# Reading a Nanobody Interface on YoeB, One Change at a Time

The target is YoeB, a putative bacterial mRNA interferase: a toxin that cuts messenger RNA and is held in check by a partner antitoxin. The binder is a nanobody, which meets its target mainly through three loops, CDR1, CDR2 and CDR3.

Target sequence: MYPIHLSKKAVKDIASLRKENPKYAAKLWDLILDIFKHPFTGIGEPEALKGDLRGWWSRRITQKHRLVYRIKNEVLEIASCYGHYGDK

Starting binder sequence: DVQLVESGGGVVQPGGSLRLSCVASGYSFSTLTMGWYRQAPGKEREKVAHINTDSSTDYADSAKGRFTISRDESKNTVYLQMNSLRPEDTAAYYCRAFDLDDYKYYWGQGTLVTVSS

Structure prediction before any mutation:
């Protein structure tokens, strides 16, 4: 099991997911557990990201919300989990 | 909040070189993805080069082979070495940071590069 590090945004995002619909927070947890089993495959359509997020991965929480994460130095880092990632 | 200050712009002849610098302050440099963008009069701002927190780089086609982006963690500075400059490189050059910790973009005020004979 990896230790989890949450960015400042990710902390706020978790609160936002739970407030919008508690089932979204439950889905986030399901994704995290799946990442512990196989970090780059599995549920939520895992995808390697590009551009400013190169080296990071996403999984779908909902049509609108994505989990953005990476594994580095045996730590699961979570950058965000509310809304859709990327620069315009 | 991150503040970005560019320097190193100026006037240079075709084929010449310039080195742009961007000093970042007010935040941890290690969480910033940094990049250079440019905007010529009457045109859209376009990407020139990016450098990620792991120092991996990405270049626009127009910059490949001529421009090199680099970062110096000890000086909180990102550089753009521009070689073999052409008149079409004339633009205002902007430093941009993306902070992975707050998911926000920050822009400098720009430095002007003019390539003319």
């Amino acid at each position: 099991m990896y230790p989890i590090h949450l960015s400042k945004k990710a902390v706020k995002d978790i609160a936002s997911l739970r407030k919008e619909n508690p089932k979204y927070a439950a889905k986030l947890w399901d994704l995290i557990l799946d990442i512990f089993k196989h970090p780059f495959t599995g549920i939520g359509e895992p995808e390697a990201l590009k551009g400013d997020l190169r080296g990071w991965w996403s999984r779908r929480i909902t049509q609108k919300h994505r989990l953005v994460y990476r594994i580095k130095n045996e730590v699961l880092e979570i950058a965000s989990c509310y809304g859709h990632y990327g620069d315009k | 909040d991150v503040q970005l200050v560019e320097s190193g712009g100026g006037v240079v002849q075709p084929g010449g070189s310039l080195r742009l610098s961007c000093v970042a302050s007010g935040y941890s440099f290690s969480t910033l993805t940094m990049g250079w963008y440019r905007q010529a009069p009457g045109k859209e701002r376009e990407k020139v080069a990016h450098i990620n927190t792991d120092s991996s780089t990405d270049y626009a086609d127009s910059a490949k082979g001529r421009f090199t982006i680099s970062r110096d963690e000890s000086k909180n500075t990102v550089y753009l070495q521009m070689n073999s400059l052409r008149p079409e490189d004339t633009a205002a050059y902007y430093c941009r940071a993306f902070d992975l910790d707050d998911y926000k973009y920050y822009w400098g005020q720009g430095t002007l590069v003019t390539v003319s004979s």

Residues are numbered straight along each chain, not by an antibody scheme. The site joins a target loop containing D52, R54 and W56 to a lysine pair, K8 and K9, with S80 and Y85 nearby. It is rich in positive charge, with one prominent acid, D52. In the starting design, binder residues R96, F98 and Y105 meet D52, L100 packs against W56, and D101 pairs with K8.

Everything here, structures and outcomes alike, is computed, not measured in a laboratory. Each variant is compared with the incumbent, the best design so far.

## Y105V

Binder Y105, in CDR3, hydrogen-bonds to target D52. What happens to binding in the Y105V variant?

It likely stays put, and the incumbent keeps its place. V105 has no lasting contact with the target, but binder H50 now hydrogen-bonds to D52 and S56 to R54. Those new bonds may offset the lost one.

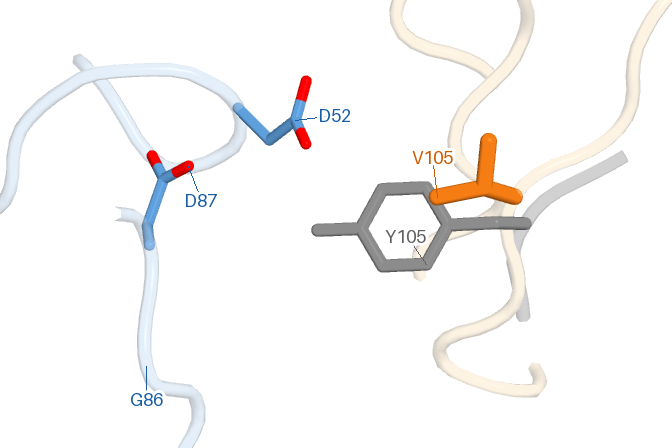
Close-up of Y105V, with the old side chain in gray, the new one in orange and target residues D52, G86 and D87 in blue. Dashes in these pictures mark polar contacts in a single prediction; the text follows the consensus of the predictions, so the two can differ.

## H50R

Consider H50R, in CDR2, where the histidine only grazes target D52. Does it raise, lower, or preserve binding to the target?

The prediction is that it raises it, and this variant becomes the incumbent. R50 forms a salt bridge with D52 and packs against G51. Nearby, the N52 side chain bonds to the backbone of G51 and D52, while T57 loses its backbone bond to R54. A full positive charge facing an acid is the likely benefit.

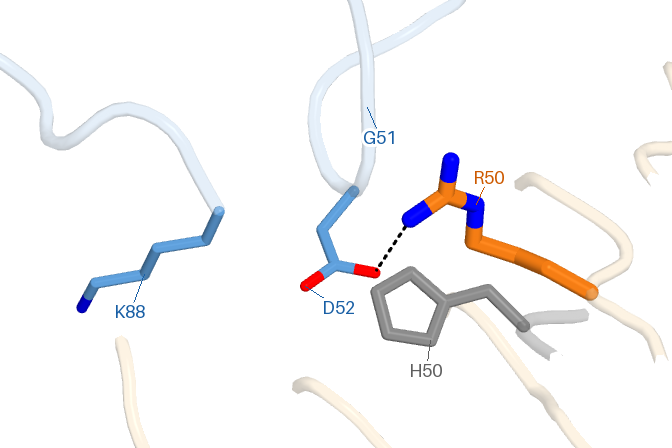
Close-up of H50R, with target residues G51, D52 and K88.

## S30Y, N52S and S56D

Three changes arrive together. Binder S30 sits at the edge of target R70 and K72; N52 bonds to the backbone of G51 and D52 and packs on R54; S56 hydrogen-bonds to R54. Real talk, is this trio bad news for binding?

Yes, binding is expected to suffer, so the incumbent stays. D56 does gain a salt bridge with R54, but S52 loses the backbone bonds and Y30 finds only glancing contact. One new charge pair apparently doesn't cover the losses, though the trio can't say which change costs most.

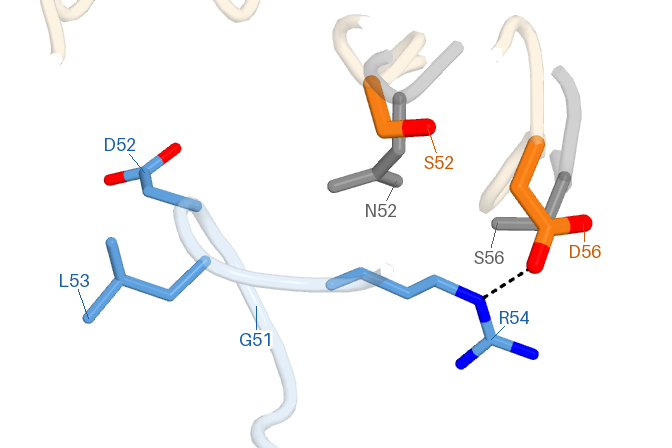
Close-up of N52S and S56D, with target residues G51, D52, L53 and R54.

## D54E, S56W and L100R

In CDR2, binder D54 packs on target G55 and S56 hydrogen-bonds to R54. In CDR3, L100 packs on L53 and W56. Is D54E with S56W and L100R something I'd regret ordering, binding-wise?

No, it is predicted to improve binding, and all three changes carry forward. E54 reaches salt bridges with both R70 and K72, and W56 packs over R54 and G55. R100 keeps its contact with the target's own W56, but sits near R70, a like charge. E54's new charge pairs are a plausible source of the gain; the shares remain unseparated.

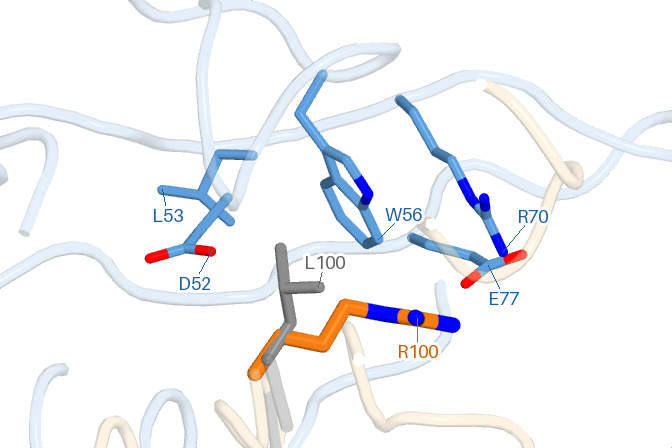
Close-up of L100R, with target residues D52, L53, W56, R70 and E77.

## D101A

The side chain of binder D101, in CDR3, bonds to the backbone of target K8 and packs on that lysine; its backbone also pairs with K9's. Would D101A be a step backward for this binder?

Yes, binding is predicted to worsen by a large margin, and the incumbent remains. The model finds no reliable placement for the variant, so there are no new contacts to read. Alanine has neither the charge nor the polar group of aspartate, which probably matters beside lysines.

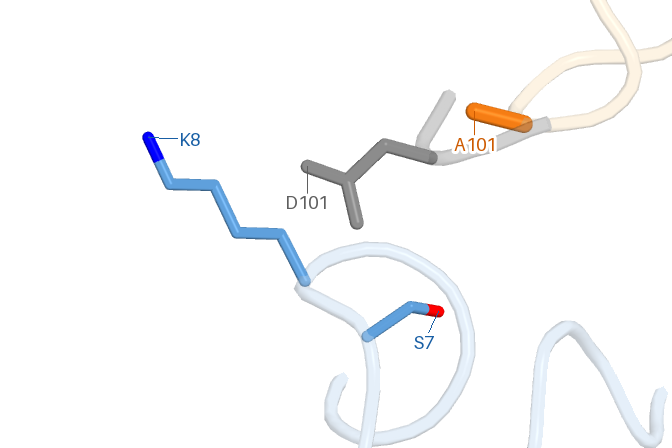
Close-up of D101A, with target residues S7 and K8.

## D102Y

Next door, binder D102 only brushes target K9. What happens to binding in the D102Y variant?

It likely goes down, and the change is dropped. Y102 packs on K9, yet D101 loses its contacts with K8 and its backbone pairing with K9. The larger side chain may gain its own contact at its neighbor's expense.

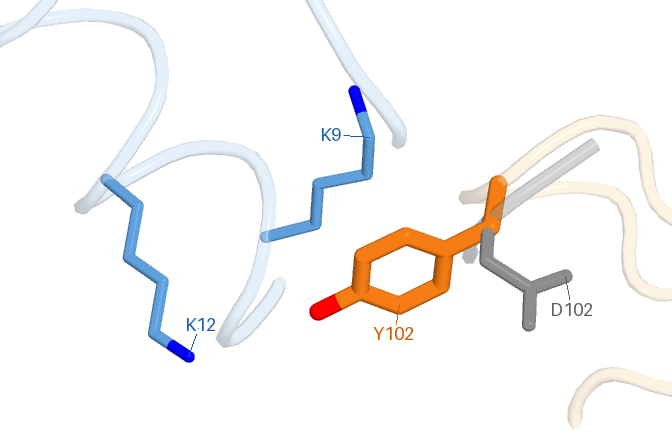
Close-up of D102Y, with the old binder laid onto the new pose and target residues K9 and K12.

## D101S

Consider D101S, at the position whose side chain holds the backbone of target K8. Does it raise, lower, or preserve binding to the target?

It is predicted to lower it, severely, and the incumbent stands. Again no trustworthy pose emerges. Serine is polar but uncharged and shorter than aspartate, so polarity alone seems not to be enough here.

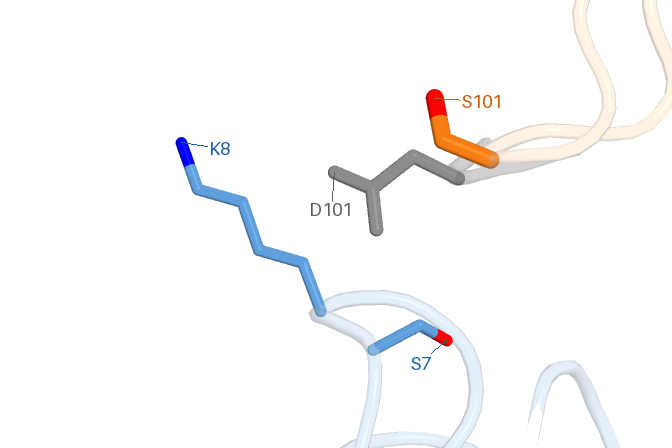
Close-up of D101S, with target residues S7 and K8.

## Y27D, F98R and R100Y

Binder Y27, in CDR1, lightly touches target K8. In CDR3, F98 packs on D52 and L53, and R100 packs on W56 close to R70. Real talk, is changing all three bad news for binding?

Yes, binding is expected to suffer badly, and none of the three is kept. With no dependable pose, the variant offers no contacts to explain the fall, and the blame can't be divided.

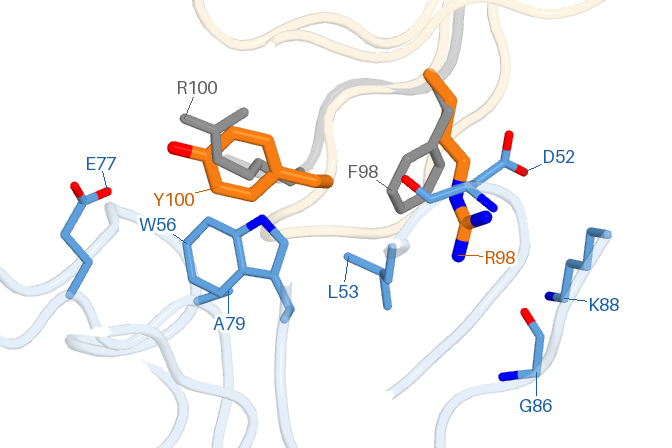
Close-up of R100Y and F98R, with the variant laid onto the earlier design's pose and target residues D52, L53, W56, E77, A79, G86 and K88.

## E54Q

Binder E54 forms salt bridges with target R70 and K72. Glutamine is nearly the same size but neutral. Is E54Q something I'd regret ordering, binding-wise?

Probably; binding is predicted to get much worse, and E54 stays. The variant has no settled pose. Because size barely changes, the lost negative charge is the natural suspect.

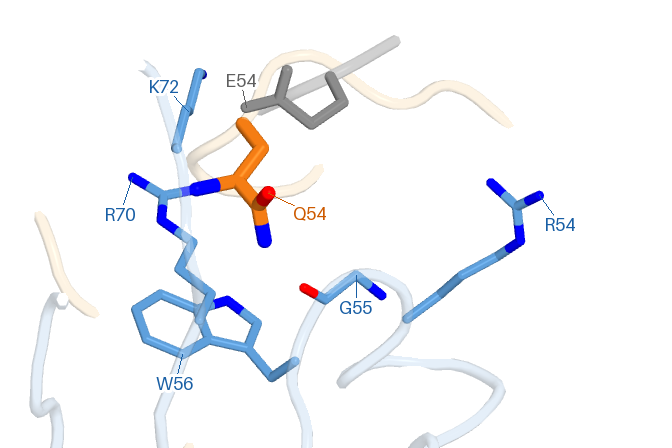
Close-up of E54Q, with target residues R54, G55, W56, R70 and K72.

## F98Y

Binder F98 packs on target D52 and L53. Tyrosine keeps the ring and adds a hydroxyl. Would F98Y be a step backward for this binder?

Yes, a large one by prediction, and the incumbent holds. No firm pose is found. The extra polar group may not suit this packed spot.

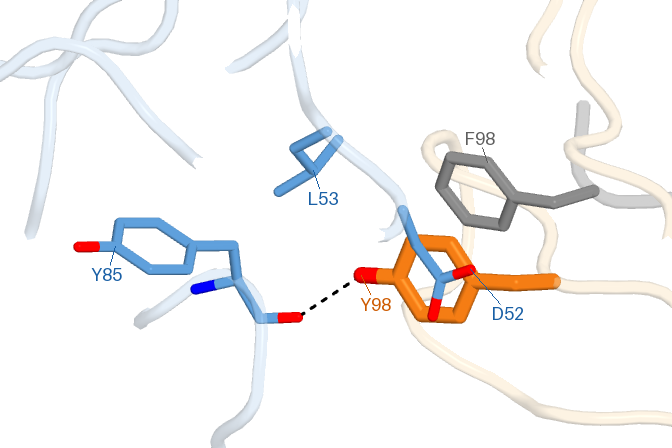
Close-up of F98Y, with target residues D52, L53 and Y85.

## R50A, D101E and Y103H

Here binder R50 bridges to target D52, D101 holds K8, and Y103 packs on K9, L53, A79 and S80 while hydrogen-bonding to S80. What happens to binding in the R50A, D101E and Y103H variant?

It likely goes down, and far, so the incumbent is unchanged. The pose is unresolved. R50A removes a charge that faces D52, which may contribute, but the three effects are tangled together.

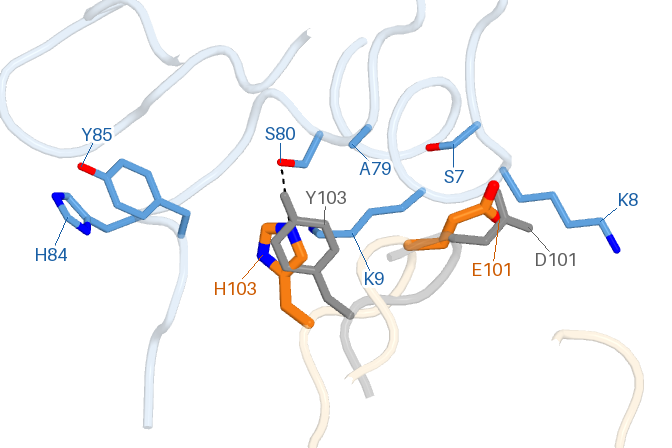
Close-up of Y103H and D101E, with target residues S7, K8, K9, A79, S80, H84 and Y85.

## F98H

Consider F98H, which swaps the phenylalanine packed on target D52 and L53 for a smaller, more polar ring. Does it raise, lower, or preserve binding to the target?

It is predicted to lower it sharply, and F98 is retained. The model can't place this variant with confidence either. As with tyrosine, added polarity is a likely problem.

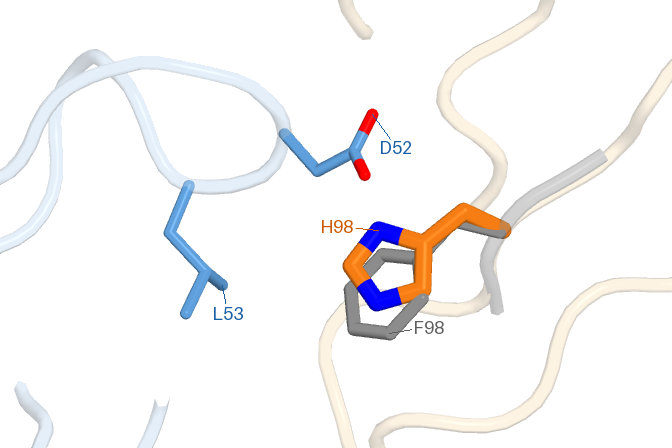
Close-up of F98H, with the variant laid onto the earlier design's pose and target residues D52 and L53.

## R50D, F98Y and Y103V

This variant changes the binder's bridge to target D52, its ring on D52 and L53, and the tyrosine that packs on K9, L53, A79 and S80. Real talk, is it bad news for binding?

Yes, binding is expected to suffer greatly, and the incumbent survives. No solid pose appears. F98Y alone already predicts a large loss, so R50D and Y103V can't be judged here, although R50D does set an acid near an acid.

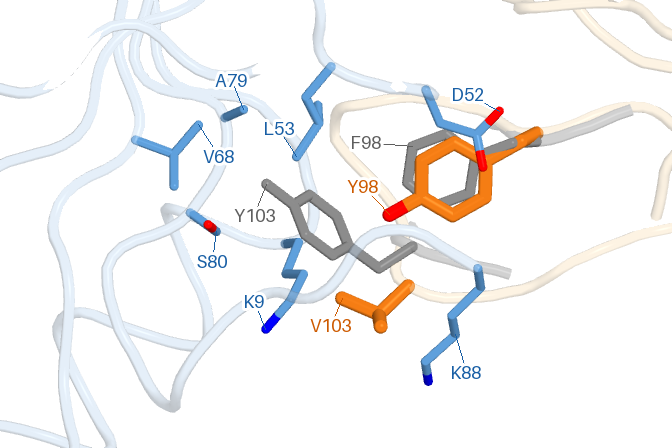
Close-up of Y103V and F98Y, with the variant laid onto the earlier design's pose and target residues K9, D52, L53, V68, A79, S80 and K88.

## T33S

Binder T33, in CDR1, packs on target D52 and hydrogen-bonds to its backbone. Serine keeps the hydroxyl and drops a methyl group. Is T33S something I'd regret ordering, binding-wise?

No, it is predicted to improve binding, and the variant becomes the incumbent. S33 still packs on D52 and hydrogen-bonds to it. Elsewhere, Y103 loses its contact with L53 and its bond to S80, and Y105 loses its bond to D52. The contacts therefore don't explain the gain.

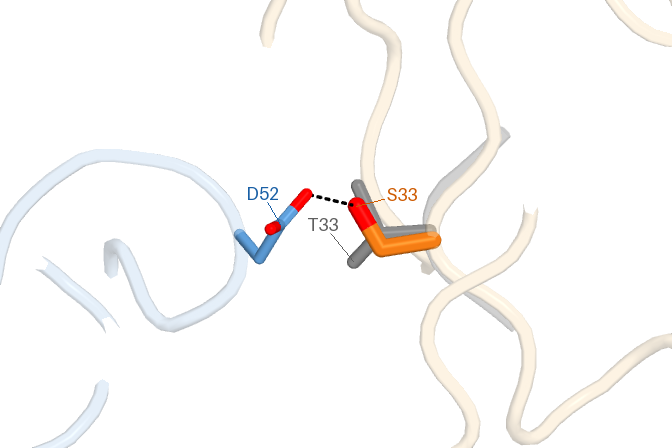
Close-up of T33S, with target residue D52.

## D102Q

Binder D102 lies at the fringe of target K9, barely in contact. Would D102Q be a step backward for this binder?

Yes, binding is predicted to worsen greatly, and D102 stays. Q102 touches K9 just as lightly, so the contacts don't account for so large a drop. Losing a negative charge near a lysine is one possibility.

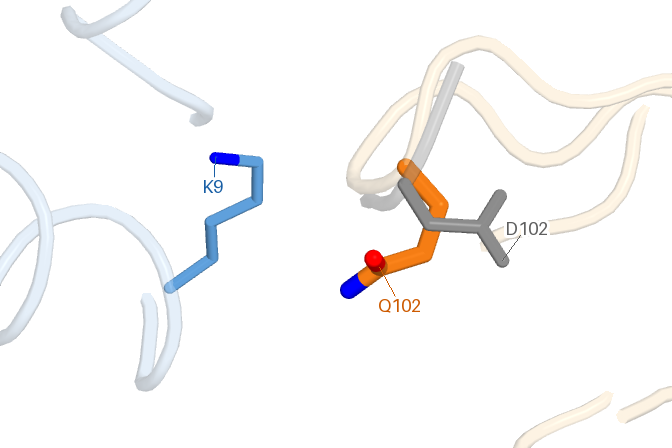
Close-up of D102Q, with the old binder laid onto the new pose and target residue K9.

## R50H, R100I and Y103F

Binder R50 bridges to target D52, R100 packs on W56 near R70, and Y103 packs on K9, A79, S80 and Y85. What happens to binding in the R50H, R100I and Y103F variant?

It likely goes down, and the incumbent is kept. I100 packs on L53 and W56, and F103 adds L53 and V68 to its contacts, but H50 barely meets D52. The lost salt bridge may outweigh the added packing, though the changes aren't separated.

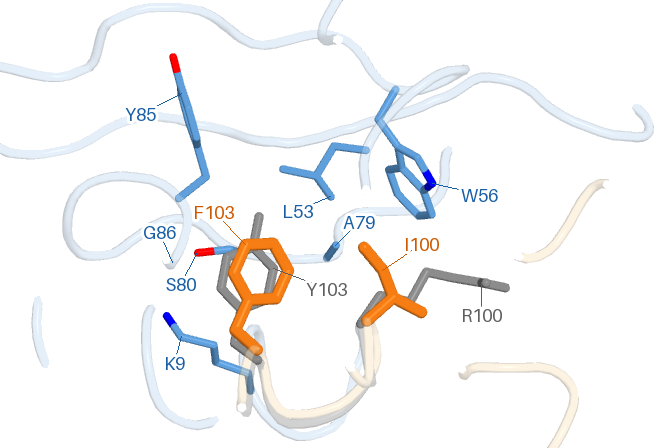
Close-up of Y103F and R100I, with target residues K9, L53, W56, A79, S80, Y85 and G86.

## Y27R

Consider Y27R, in CDR1, where the tyrosine lightly touches target K8. Does it raise, lower, or preserve binding to the target?

It is predicted to lower it, so Y27 remains. R27 makes no stable contact, and D101 loses its hold on K8, while Y103 gains a bond to S80. Another positive charge near K8 may be unwelcome.

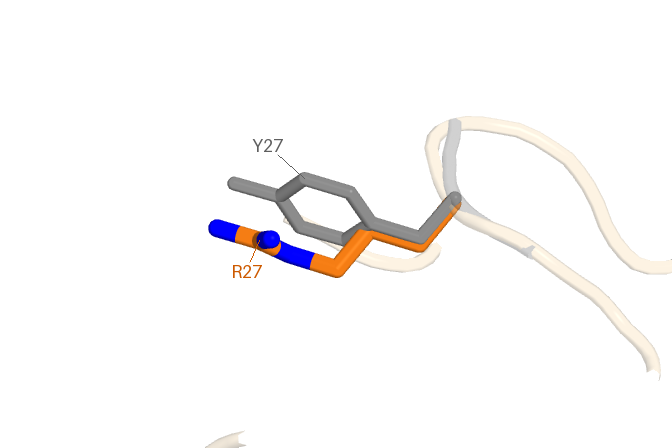
Close-up of Y27R, with the old binder laid onto the new pose and no target residue close enough to be drawn.

## W56Y

Binder W56, in CDR2, packs on target R54. Real talk, is W56Y bad news for binding?

Yes, binding is expected to suffer, and the tryptophan stays. Y56 still packs on R54, and N52 even gains a bond to the backbone of G51, while Y103 loses A79. Tyrosine's smaller ring may cover R54 less well, but the contacts give only a faint clue.

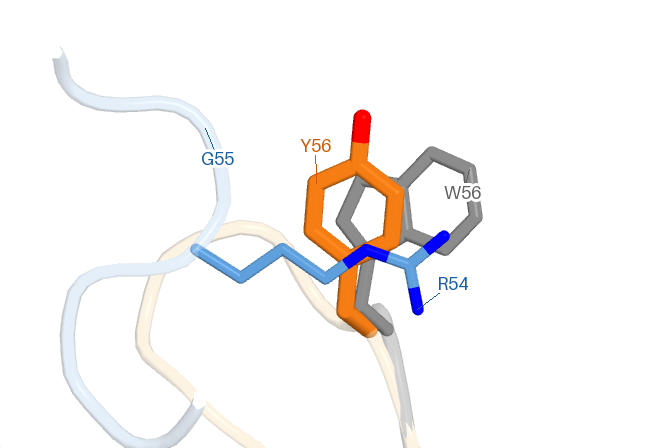
Close-up of W56Y, with target residues R54 and G55.

## R96L

Binder R96, in CDR3, forms a salt bridge with target D52. Is R96L something I'd regret ordering, binding-wise?

Probably; binding is predicted to get far worse, and the incumbent stands. L96 has no steady contact, the whole pose shifts, and D101 loses its bond to K8's backbone. An uncharged side chain can't replace the salt bridge, the likeliest reason for the fall.

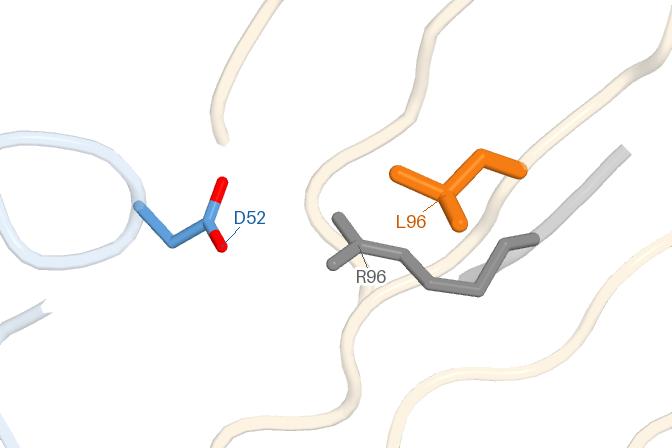
Close-up of R96L, with target residue D52.

## The design that remains

The overall best is the T33S variant, which also carries H50R, D54E, S56W and L100R. Its predicted binding is far better than the starting design's, with moderate confidence in the modelled interface.

Final binder sequence: DVQLVESGGGVVQPGGSLRLSCVASGYSFSTLSMGWYRQAPGKEREKVARINTESWTDYADSAKGRFTISRDESKNTVYLQMNSLRPEDTAAYYCRAFDRDDYKYYWGQGTLVTVSS

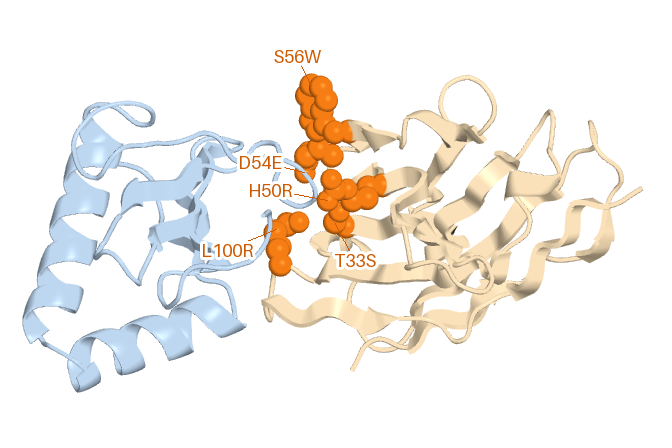
The whole final complex, with the target in pale blue, the binder in pale orange and the side chains that differ from the start as orange spheres.

## What this target wants from a binder

The predictions favor matching charge to charge. Target D52 wants positive partners: arginine at binder position 96 is strongly supported, and arginine at 50 beats histidine when tested alone. Target R70 and K72 want an acid, and glutamate at 54 clearly outperforms neutral glutamine.

Near K8 and K9, keep aspartate at 101; neither alanine nor serine replaces it. Keep it at 102 too, even though its contacts are slight and the reason is unclear. Avoid arginine at 27.

Position 98 calls for a plain phenylalanine against D52 and L53; tyrosine and histidine both fare far worse. At 56, tryptophan over R54 is favored over tyrosine. At 33, small serine is favored over threonine, for reasons the contacts don't show.

Some positions stay open. Arginine at 100 arrives in a successful group, but has never been tested alone. Tyrosine at 103 makes broad contacts, yet its replacements appear only alongside other changes. Tyrosine at 105 looks dispensable in the starting design, and that hasn't been rechecked in the final one.